# Fitting a minibinder to a Megamonas methyltransferase

A surface that mixes greasy side chains with amides and charges poses a chemical problem: a binder must cover the nonpolar patches without stranding polar groups away from water. Here that surface belongs to protein-L-IsoD(D-D) O-methyltransferase from Megamonas, possibly a single domain of it, and the binder has 82 residues. All structures and outcomes are computed predictions, untested by experiment.

Target sequence: MTVITTIRKVTIDLENKAKQIAKDLSIPYVTRNNLGIDKIKQQENVDTVIVVKKDKLVLDLPTGEMFFHPNMAQVRMKRLRCGDIDNMLEAMGGREFLQNKTILDCTLGFASDAIISSYGVGPKGKVIGLEVNPLIALIVKDGLKTYLPTNYDLKSAMDNITVINQDYLSFLKEQADNSFDVIYFDPMFRHALTDSKSLNPLRQLADMRAVSHEALNEAKRVAKYRIVFKENSRSLEFSRLGFTKICGGKYAPIHYGVIDLN

Starting binder: MFSFFLFSFLPPLVEDEDKFEKFLKGNPKKYKKALKVMEEFVKHYENLGMGEELKEAFEKVKKDPTYKNFKKYFKIALKFMS

This is the structural model for those sequences.
């Protein structure tokens, strides 16, 4: 239920990019023809449009525009550069441990955590980010390549992330034992999608409620050192999944569950 | 999702007072949407039994939409992200 178009001031490069994405996703390309996005939605009988811009892809939804931005990662990276601690990286084992390591981010979302993970492992490390939603995966994969960074560390971190549009349980079943140093889950993104009141096309693809025991068992096989699980500090998910090591301040709104494997 | 919408617009506004002033004087629809996003972020954590400080900061933004009050809301909101 999605079509792709360009900005009004189209170039051949933007049109070619839009056509390639249309082909890759098997969705219609619609020539912009100086039309407003709402008019395109009406003519094509869709509620969602992908707009190809020079510096990003924009998903125009009934609820607003979605696009890649590293804003939160930039805030966190600035703190790290000033010597502050990042709670996620500490839960993963700390910056010294993480050097040159390989992290699987099972819940990539908009890549805020993955960018920080990538910064933590450095250019000789590796981050694979999994995103089951093909539109989010597209926007983020494109955004990581095309976003104009404010500094080299951000550019390096963004360039060093591999985005895979795949369900994490399916991906984990394909992986060898001990093939990733750290496996990371942040299911909170999916909770936010289920709280939306609007008919958001992303809701249909985000009907997974929680990390299953099967997925956790596969993660235990695939992870070499640690599994890290982010949730709000009052979540019952920690106990449901058997996380007994919980990192985070007593009054912090976010906690990280940790399973040490080796 | 709430964090995506919130952090798509708020960091630039709280880092640059000139950008904040343009935002405040700009399109009323964008302003109303921004406040709605900020409110939904508060409500989400309120439903989890959290965020009393965040709610108080949001109420100050509603009463007195200043650069200082938006910055305070932002600093508190960051506690919920990592």
């Amino acid at each position: 239920m999605t079509v792709i178009t360009t900005i009004r001031k189209v170039t051949i490069d933007l049109e070619n990019k839009a056509k390639q994405i249309a082909k890759d996703l098997s969705i219609p390309y619609v020539t912009r023809n100086n039309l407003g996005i709402d008019k395109i939605k009406q003519q094509e009988n869709v509620d969602t449009v992908i707009v190809v811009k020079k510096d990003k892809l924009v998903l125009d939804l009934p609820t607003g525009e979605m696009f890649f931005h590293p804003n939160m990662a930039q805030v966190r990276m600035k703190r790290l550069r000033c010597g502050d601690i990042d709670n996620m990286l500490e839960a993963m084992g700390g910056r010294e441990f993480l050097q040159n390591k390989t992290i699987l981010d099972c819940t990539l979302g908009f890549a805020s955590d993955a960018i920080i993970s990538s910064y933590g492992v450095g250019p000789k490390g590796k981050v694979i980010g999994l995103e089951v939603n093909p539109l989010i995966a597209l926007i983020v994969k494109d955004g990581l390549k095309t976003y104009l960074p404010t500094n080299y560390d951000l550019k390096s971190a963004m360039d060093n992330i591999t985005v895979i549009n795949q369900d994490y349980l399916s991906f984990l079943k394909e992986q060898a034992d001990n093939s990733f140093d750290v496996i990371y889950f942040d299911p909170m993104f999916r909770h936010a999608l289920t709280d939306s009141k609007s008919l958001n096309p992303l809701r249909q693809l985000a009907d997974m409620r929680a990390v299953s025991h099967e997925a956790l068992n596969e993660a235990k096989r695939v992870a070499k050192y640690r599994i890290v699980f982010k949730e709000n500090s009052r979540s019952l998910e920690f106990s449901r999944l058997g996380f007994t090591k919980i990192c985070g301040g007593k009054y912090a709104p976010i906690h990280y569950g940790v399973i040490d494997l080796n | 999702m709430f964090s995506f919408f919130l952090f798509s617009f708020l960091p630039p506004l709280v880092e640059d007072e000139d950008k904040f002033e343009k935002f405040l004087k700009g399109n009323p629809k964008k302003y109303k949407k921004a406040l709605k996003v900020m409110e939904e972020f508060v409500k989400h954590y309120e439903n989890l039994g959290m965020g009393e400080e965040l709610k108080e900061a949001f109420e100050k933004v509603k009463k007195d939409p200043t650069y200082k009050n938006f910055k305070k809301y932002f600093k508190i909101a960051l506690k919920f992200m990592s």

Each design makes one or two swaps in the binder and is compared with the reference, the best design so far.

## Around the end of helix 3

Problem: What happens with M50→Q, in the loop after helix 3, and L78→R, in helix 5?

Solution: The design comes out behind in the prediction. Q50 forms hydrogen bonds with target N232 and S233 but loses methionine's contact with P253. R78 keeps target M72 and gives up V75, and the binder shifts. The new polar bonds may not repay the lost nonpolar packing.

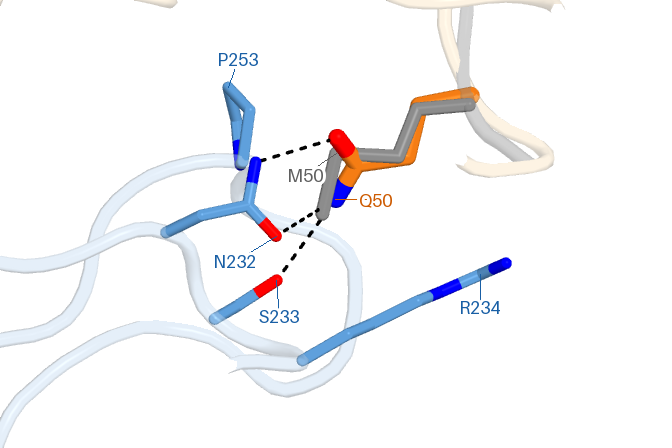
M50→Q near target N232, S233, R234 and P253, with the old side chain gray, the new one orange and the target blue. These views use one predicted model apiece and draw its polar contacts as dashes; only those that persist from model to model count as bonds in the text.

Problem: How does L48→F in helix 3 fare?

Solution: It is predicted to bind worse. L48 only grazes target N232 and R234, whereas F48 rests against N232 and makes a backbone hydrogen bond with R234. These added contacts do not explain the decline.

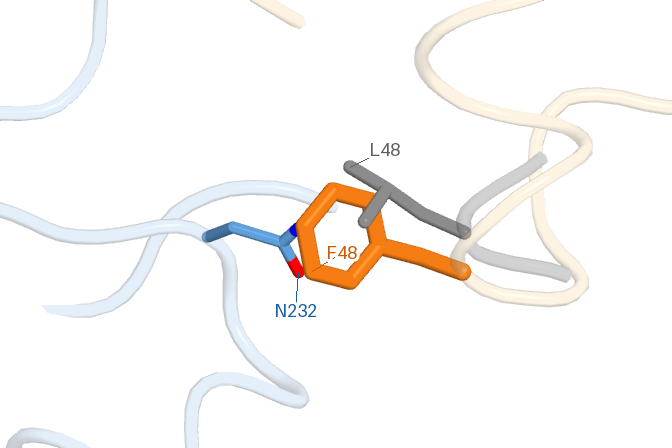
L48→F beside target N232.

## Helices 1 and 5

Problem: What follows from S8→N in helix 1 with K79→Y in helix 5?

Solution: The design is far inferior by the score. In the reference, S8 lies against target H69 with a backbone hydrogen bond, and K79 touches target P253. The variant has no reliable placement, so neither swap can be singled out.

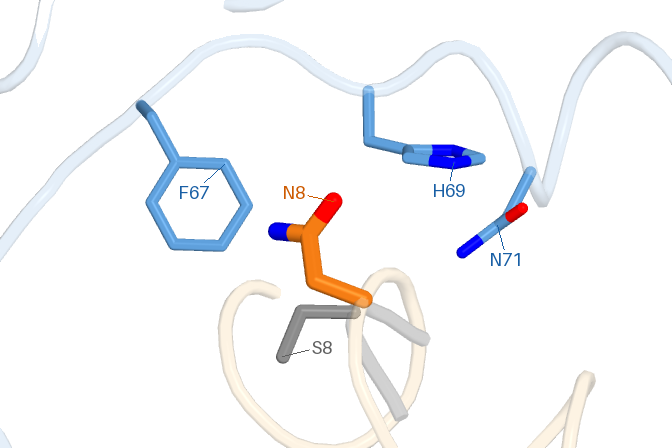
S8→N near target F67, H69 and N71.

Problem: And S8→L alone?

Solution: This swap is predicted to destabilize the complex. Leucine touches target H69 and F110, but the backbone hydrogen bond disappears. The binder moves, and its M1 and F4 leave target M66. A larger side chain may fit here only by displacing the helix.

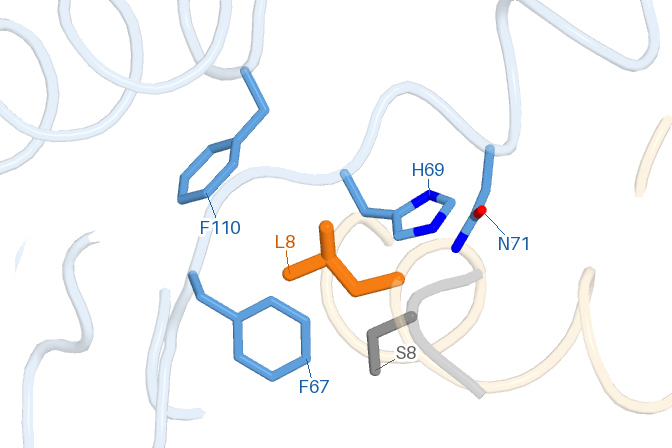
L8 replacing serine near target F67, H69, N71 and F110.

Problem: What do P12→F in helix 1 and K79→F do together?

Solution: They come out far behind in the prediction. P12 originally brushes target N71 and K79 meets P253, but now the model finds no dependable binding arrangement. Both designs with a ring at 79 share this result, which casts suspicion on that change without isolating it.

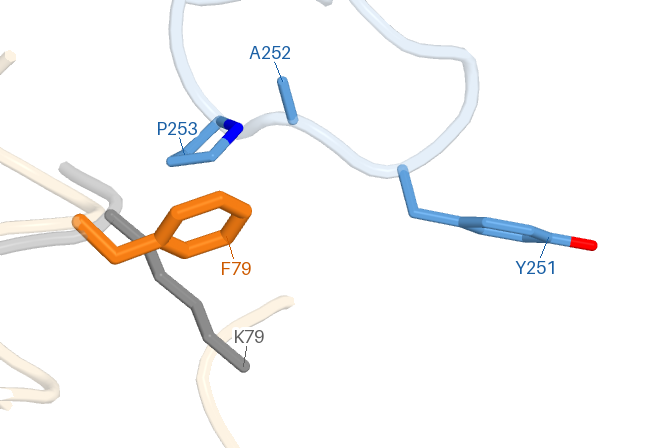
K79→F near target Y251, A252 and P253.

Problem: How does F5→Q in helix 1 combine with F80→Y in helix 5?

Solution: The pair is predicted to bind better and becomes the reference. Q5 gives up phenylalanine's contact with target M66 and has no steady partner, while Y80 preserves the ring's packing against P253. Both swaps add polarity, which may suit partly exposed positions, but the contacts do not account for the gain.

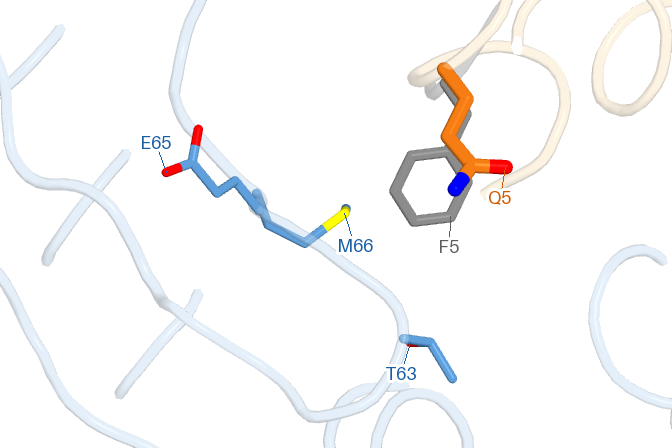
F5→Q near target T63, E65 and M66.

## Helix 3 and its surroundings

Problem: What is the effect of M50→H with S82→T at the binder's C terminus?

Solution: The design is inferior by the score. H50 turns packing against target N232 into a hydrogen bond and retains R234 and P253. T82, like serine, contacts target R76 and N87. Farther away, binder M1 loses target F189 and binder F2 loses A192, which may outweigh the new bond.

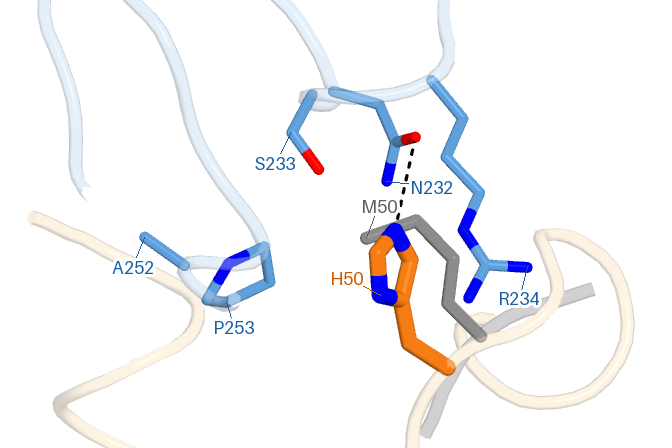
M50→H among target N232, S233, R234, A252 and P253.

Problem: What about N47→H in helix 3?

Solution: The prediction is about level, so the reference stays. Neither side chain holds a steady target contact, which fits the lack of effect.

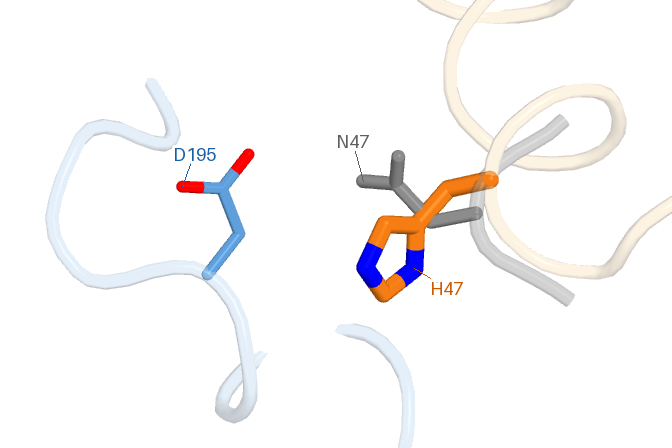
N47→H near target D195.

Problem: How does M50→H fare alongside V37→A in helix 3?

Solution: The prediction puts this design behind. Position 37 has no lasting target contact either way. H50 again bonds to target N232, while binder K79 loses P253. Histidine is the common factor in two setbacks, although alanine could also weaken the binder's own packing.

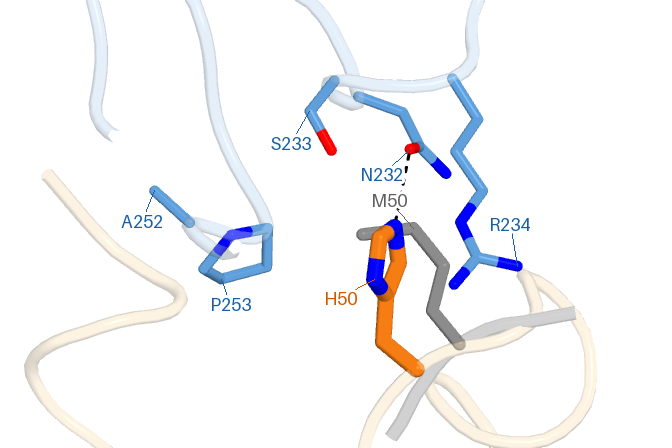
H50 replacing methionine near target N232, S233, R234, A252 and P253.

Problem: What comes of P12→Y with H44→Y in helix 3?

Solution: The design is predicted to bind far worse. Y12 reaches target H69, N71 and Q74, where proline had no steady contact. Y44 abandons histidine's partner, target H191, and only skims N232. The binder shifts and its M1 loses F189 and L202, suggesting that the added bulk disturbs the overall fit.

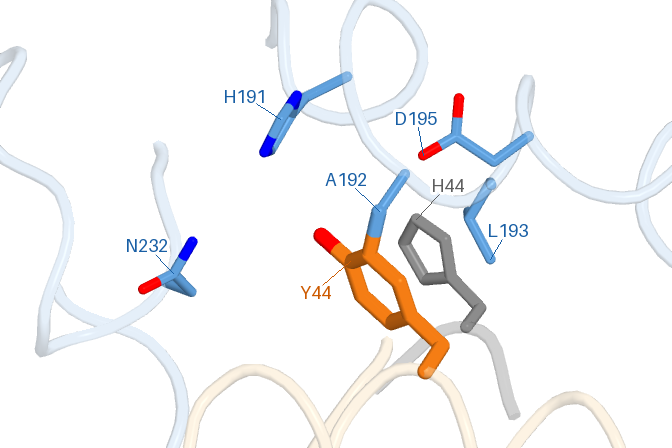
H44→Y near target H191, A192, L193, D195 and N232.

## Helix 1 and the loops

Problem: What do F7→M and E15→Q, both in helix 1, produce?

Solution: They come out ahead in the prediction, and both are carried forward. M7 retains phenylalanine's backbone hydrogen bond to target N71 and its contact with M72, and adds packing against N71 and V75. A flexible chain plausibly follows this helical surface better than a rigid ring. Position 15 has no steady target contact before or after, but removing its charge may also contribute.

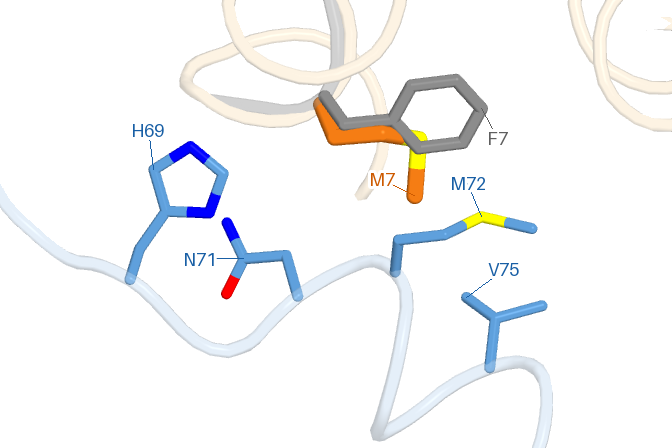
F7→M beside target H69, N71, M72 and V75.

Problem: How does M50→F work with S82→T?

Solution: The pair is predicted to destabilize the complex. F50 touches target R234 and P253, as methionine does, and T82 keeps R76 while adding backbone hydrogen bonds with N87 and Y256. Binder M1 loses A206 and K79 loses P253, but the local contacts offer no clear cause.

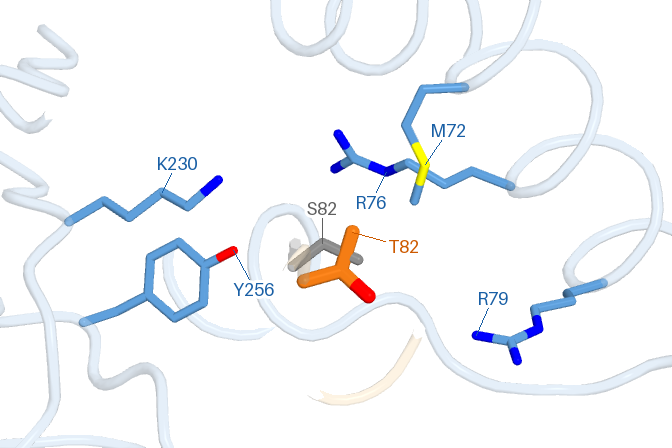
S82→T near target M72, R76, R79, K230 and Y256.

Problem: And M50→F with M7→L?

Solution: By the score, this design is inferior. F50 adds target N232 and S233 to its partners, but L7 loses N71 and V75 and scarcely reaches M72, and the binder shifts. Shorter, branched leucine may lack methionine's reach, though the swap at 50 could share the blame.

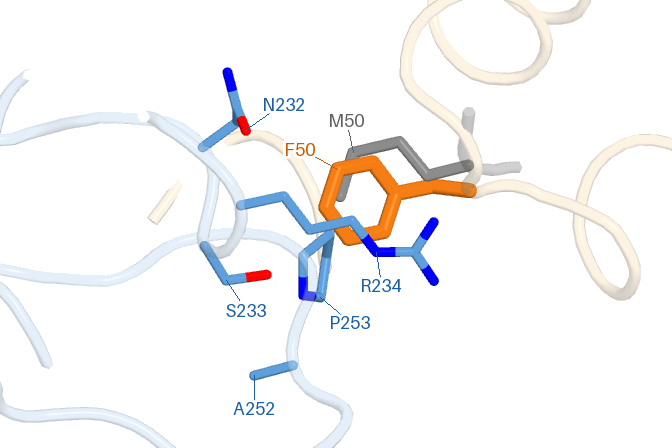
M50→F near target N232, S233, R234, A252 and P253.

## Helices 3 and 5

Problem: What results from Y45→M and L48→Y in helix 3?

Solution: The design falls far behind in the prediction. M45 reaches target P253, where tyrosine had no steady contact. Y48 keeps leucine's contact with N232 and gains a backbone hydrogen bond with R234, while binder G49 loses its own bond to R234. Given the L48→F result, a ring at 48 may be part of the trouble.

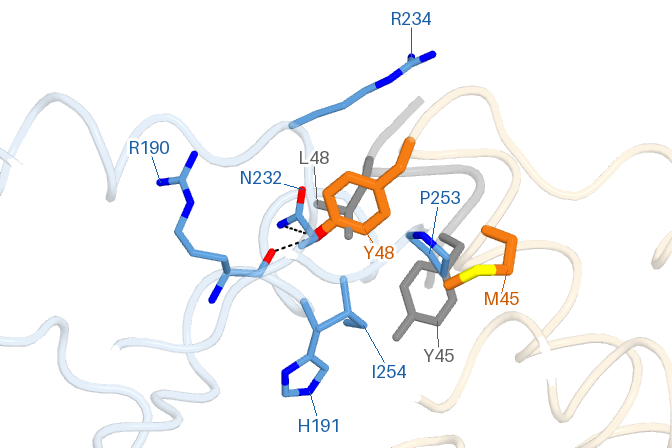
L48→Y and Y45→M near target R190, H191, N232, R234, P253 and I254.

Problem: What does Y45→W do alone?

Solution: It is predicted to stabilize the complex and joins the reference. Tyrosine has no lasting partner, whereas tryptophan lies against target M188, N232, P253 and I254. Its broad double ring probably covers a mostly nonpolar patch that the smaller residue leaves open.

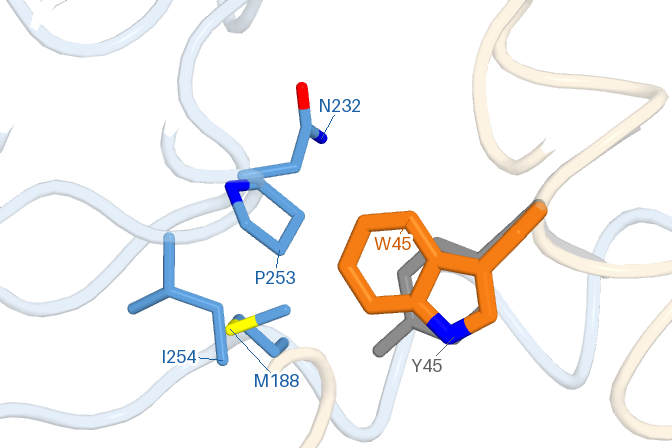
Y45→W against target M188, N232, P253 and I254.

Problem: How do Y80→L and M81→L in helix 5 fare?

Solution: Predicted binding is far worse. The leucines still touch target P253 and M72, respectively, but position 81 loses its backbone hydrogen bond with K230, and binder M7 no longer packs against N71. Branched side chains may seat this helix differently, though their separate effects are unknown.

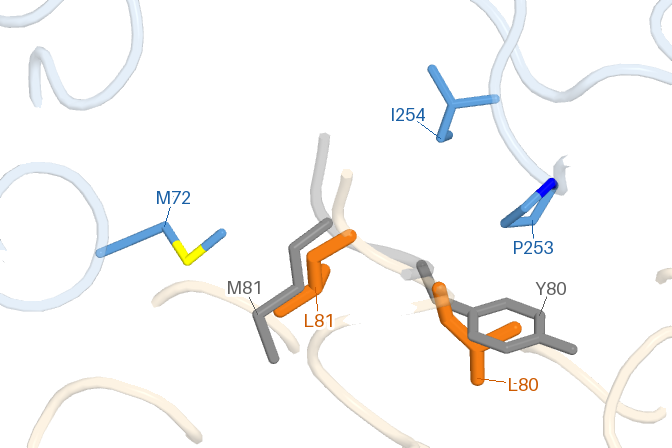
M81→L and Y80→L near target M72, P253 and I254.

## What the target wants

The best design carries F5→Q, F7→M, E15→Q, Y45→W and F80→Y. It is far superior to the start by the score, and its interface is predicted with confidence.

Final binder: MFSFQLMSFLPPLVQDEDKFEKFLKGNPKKYKKALKVMEEFVKHWENLGMGEELKEAFEKVKKDPTYKNFKKYFKIALKYMS

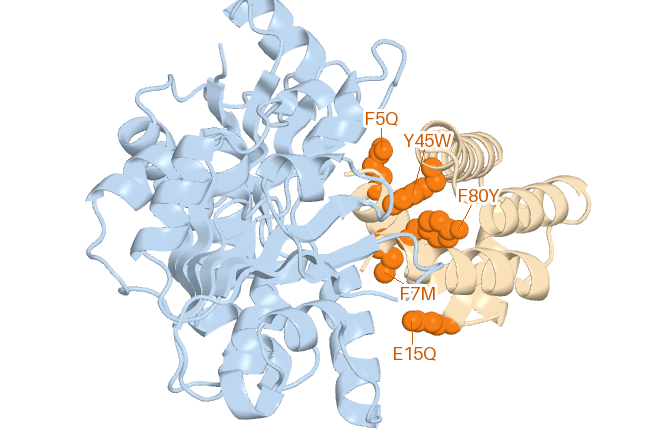
The final complex, with the target pale blue, the binder pale orange and side chains changed from the start as orange spheres.

The predictions favor nonpolar packing along the target helix bearing M72 and V75, supplied by flexible M7 and M81 together with L78. At the binder's N terminus, M1 covers target F189, A192, L193 and L202, and aromatic F4 meets F67, F68, H69 and F110. Polar Q5 hydrogen-bonds to target N200 in the final model, and small S8 sits against H69.

Around target P253, they favor a large aromatic at binder position 45, the only gain traced to a single swap, along with methionine at 50 and tyrosine at 80. Binder H44 rests on target H191, while backbone hydrogen bonds link binder M7, G49, M81 and S82 to target N71, R234, K230 and Y256, respectively.

They disfavor leucine at 8 and phenylalanine at 48. Less certainly, since these swaps come only in pairs, they argue against rings at 12 or 79, tyrosine at 44, arginine at 78, leucine at 7, 80 or 81, threonine at 82 and replacing M50. An extra contact appears worthwhile only when the rest of the binder stays well seated.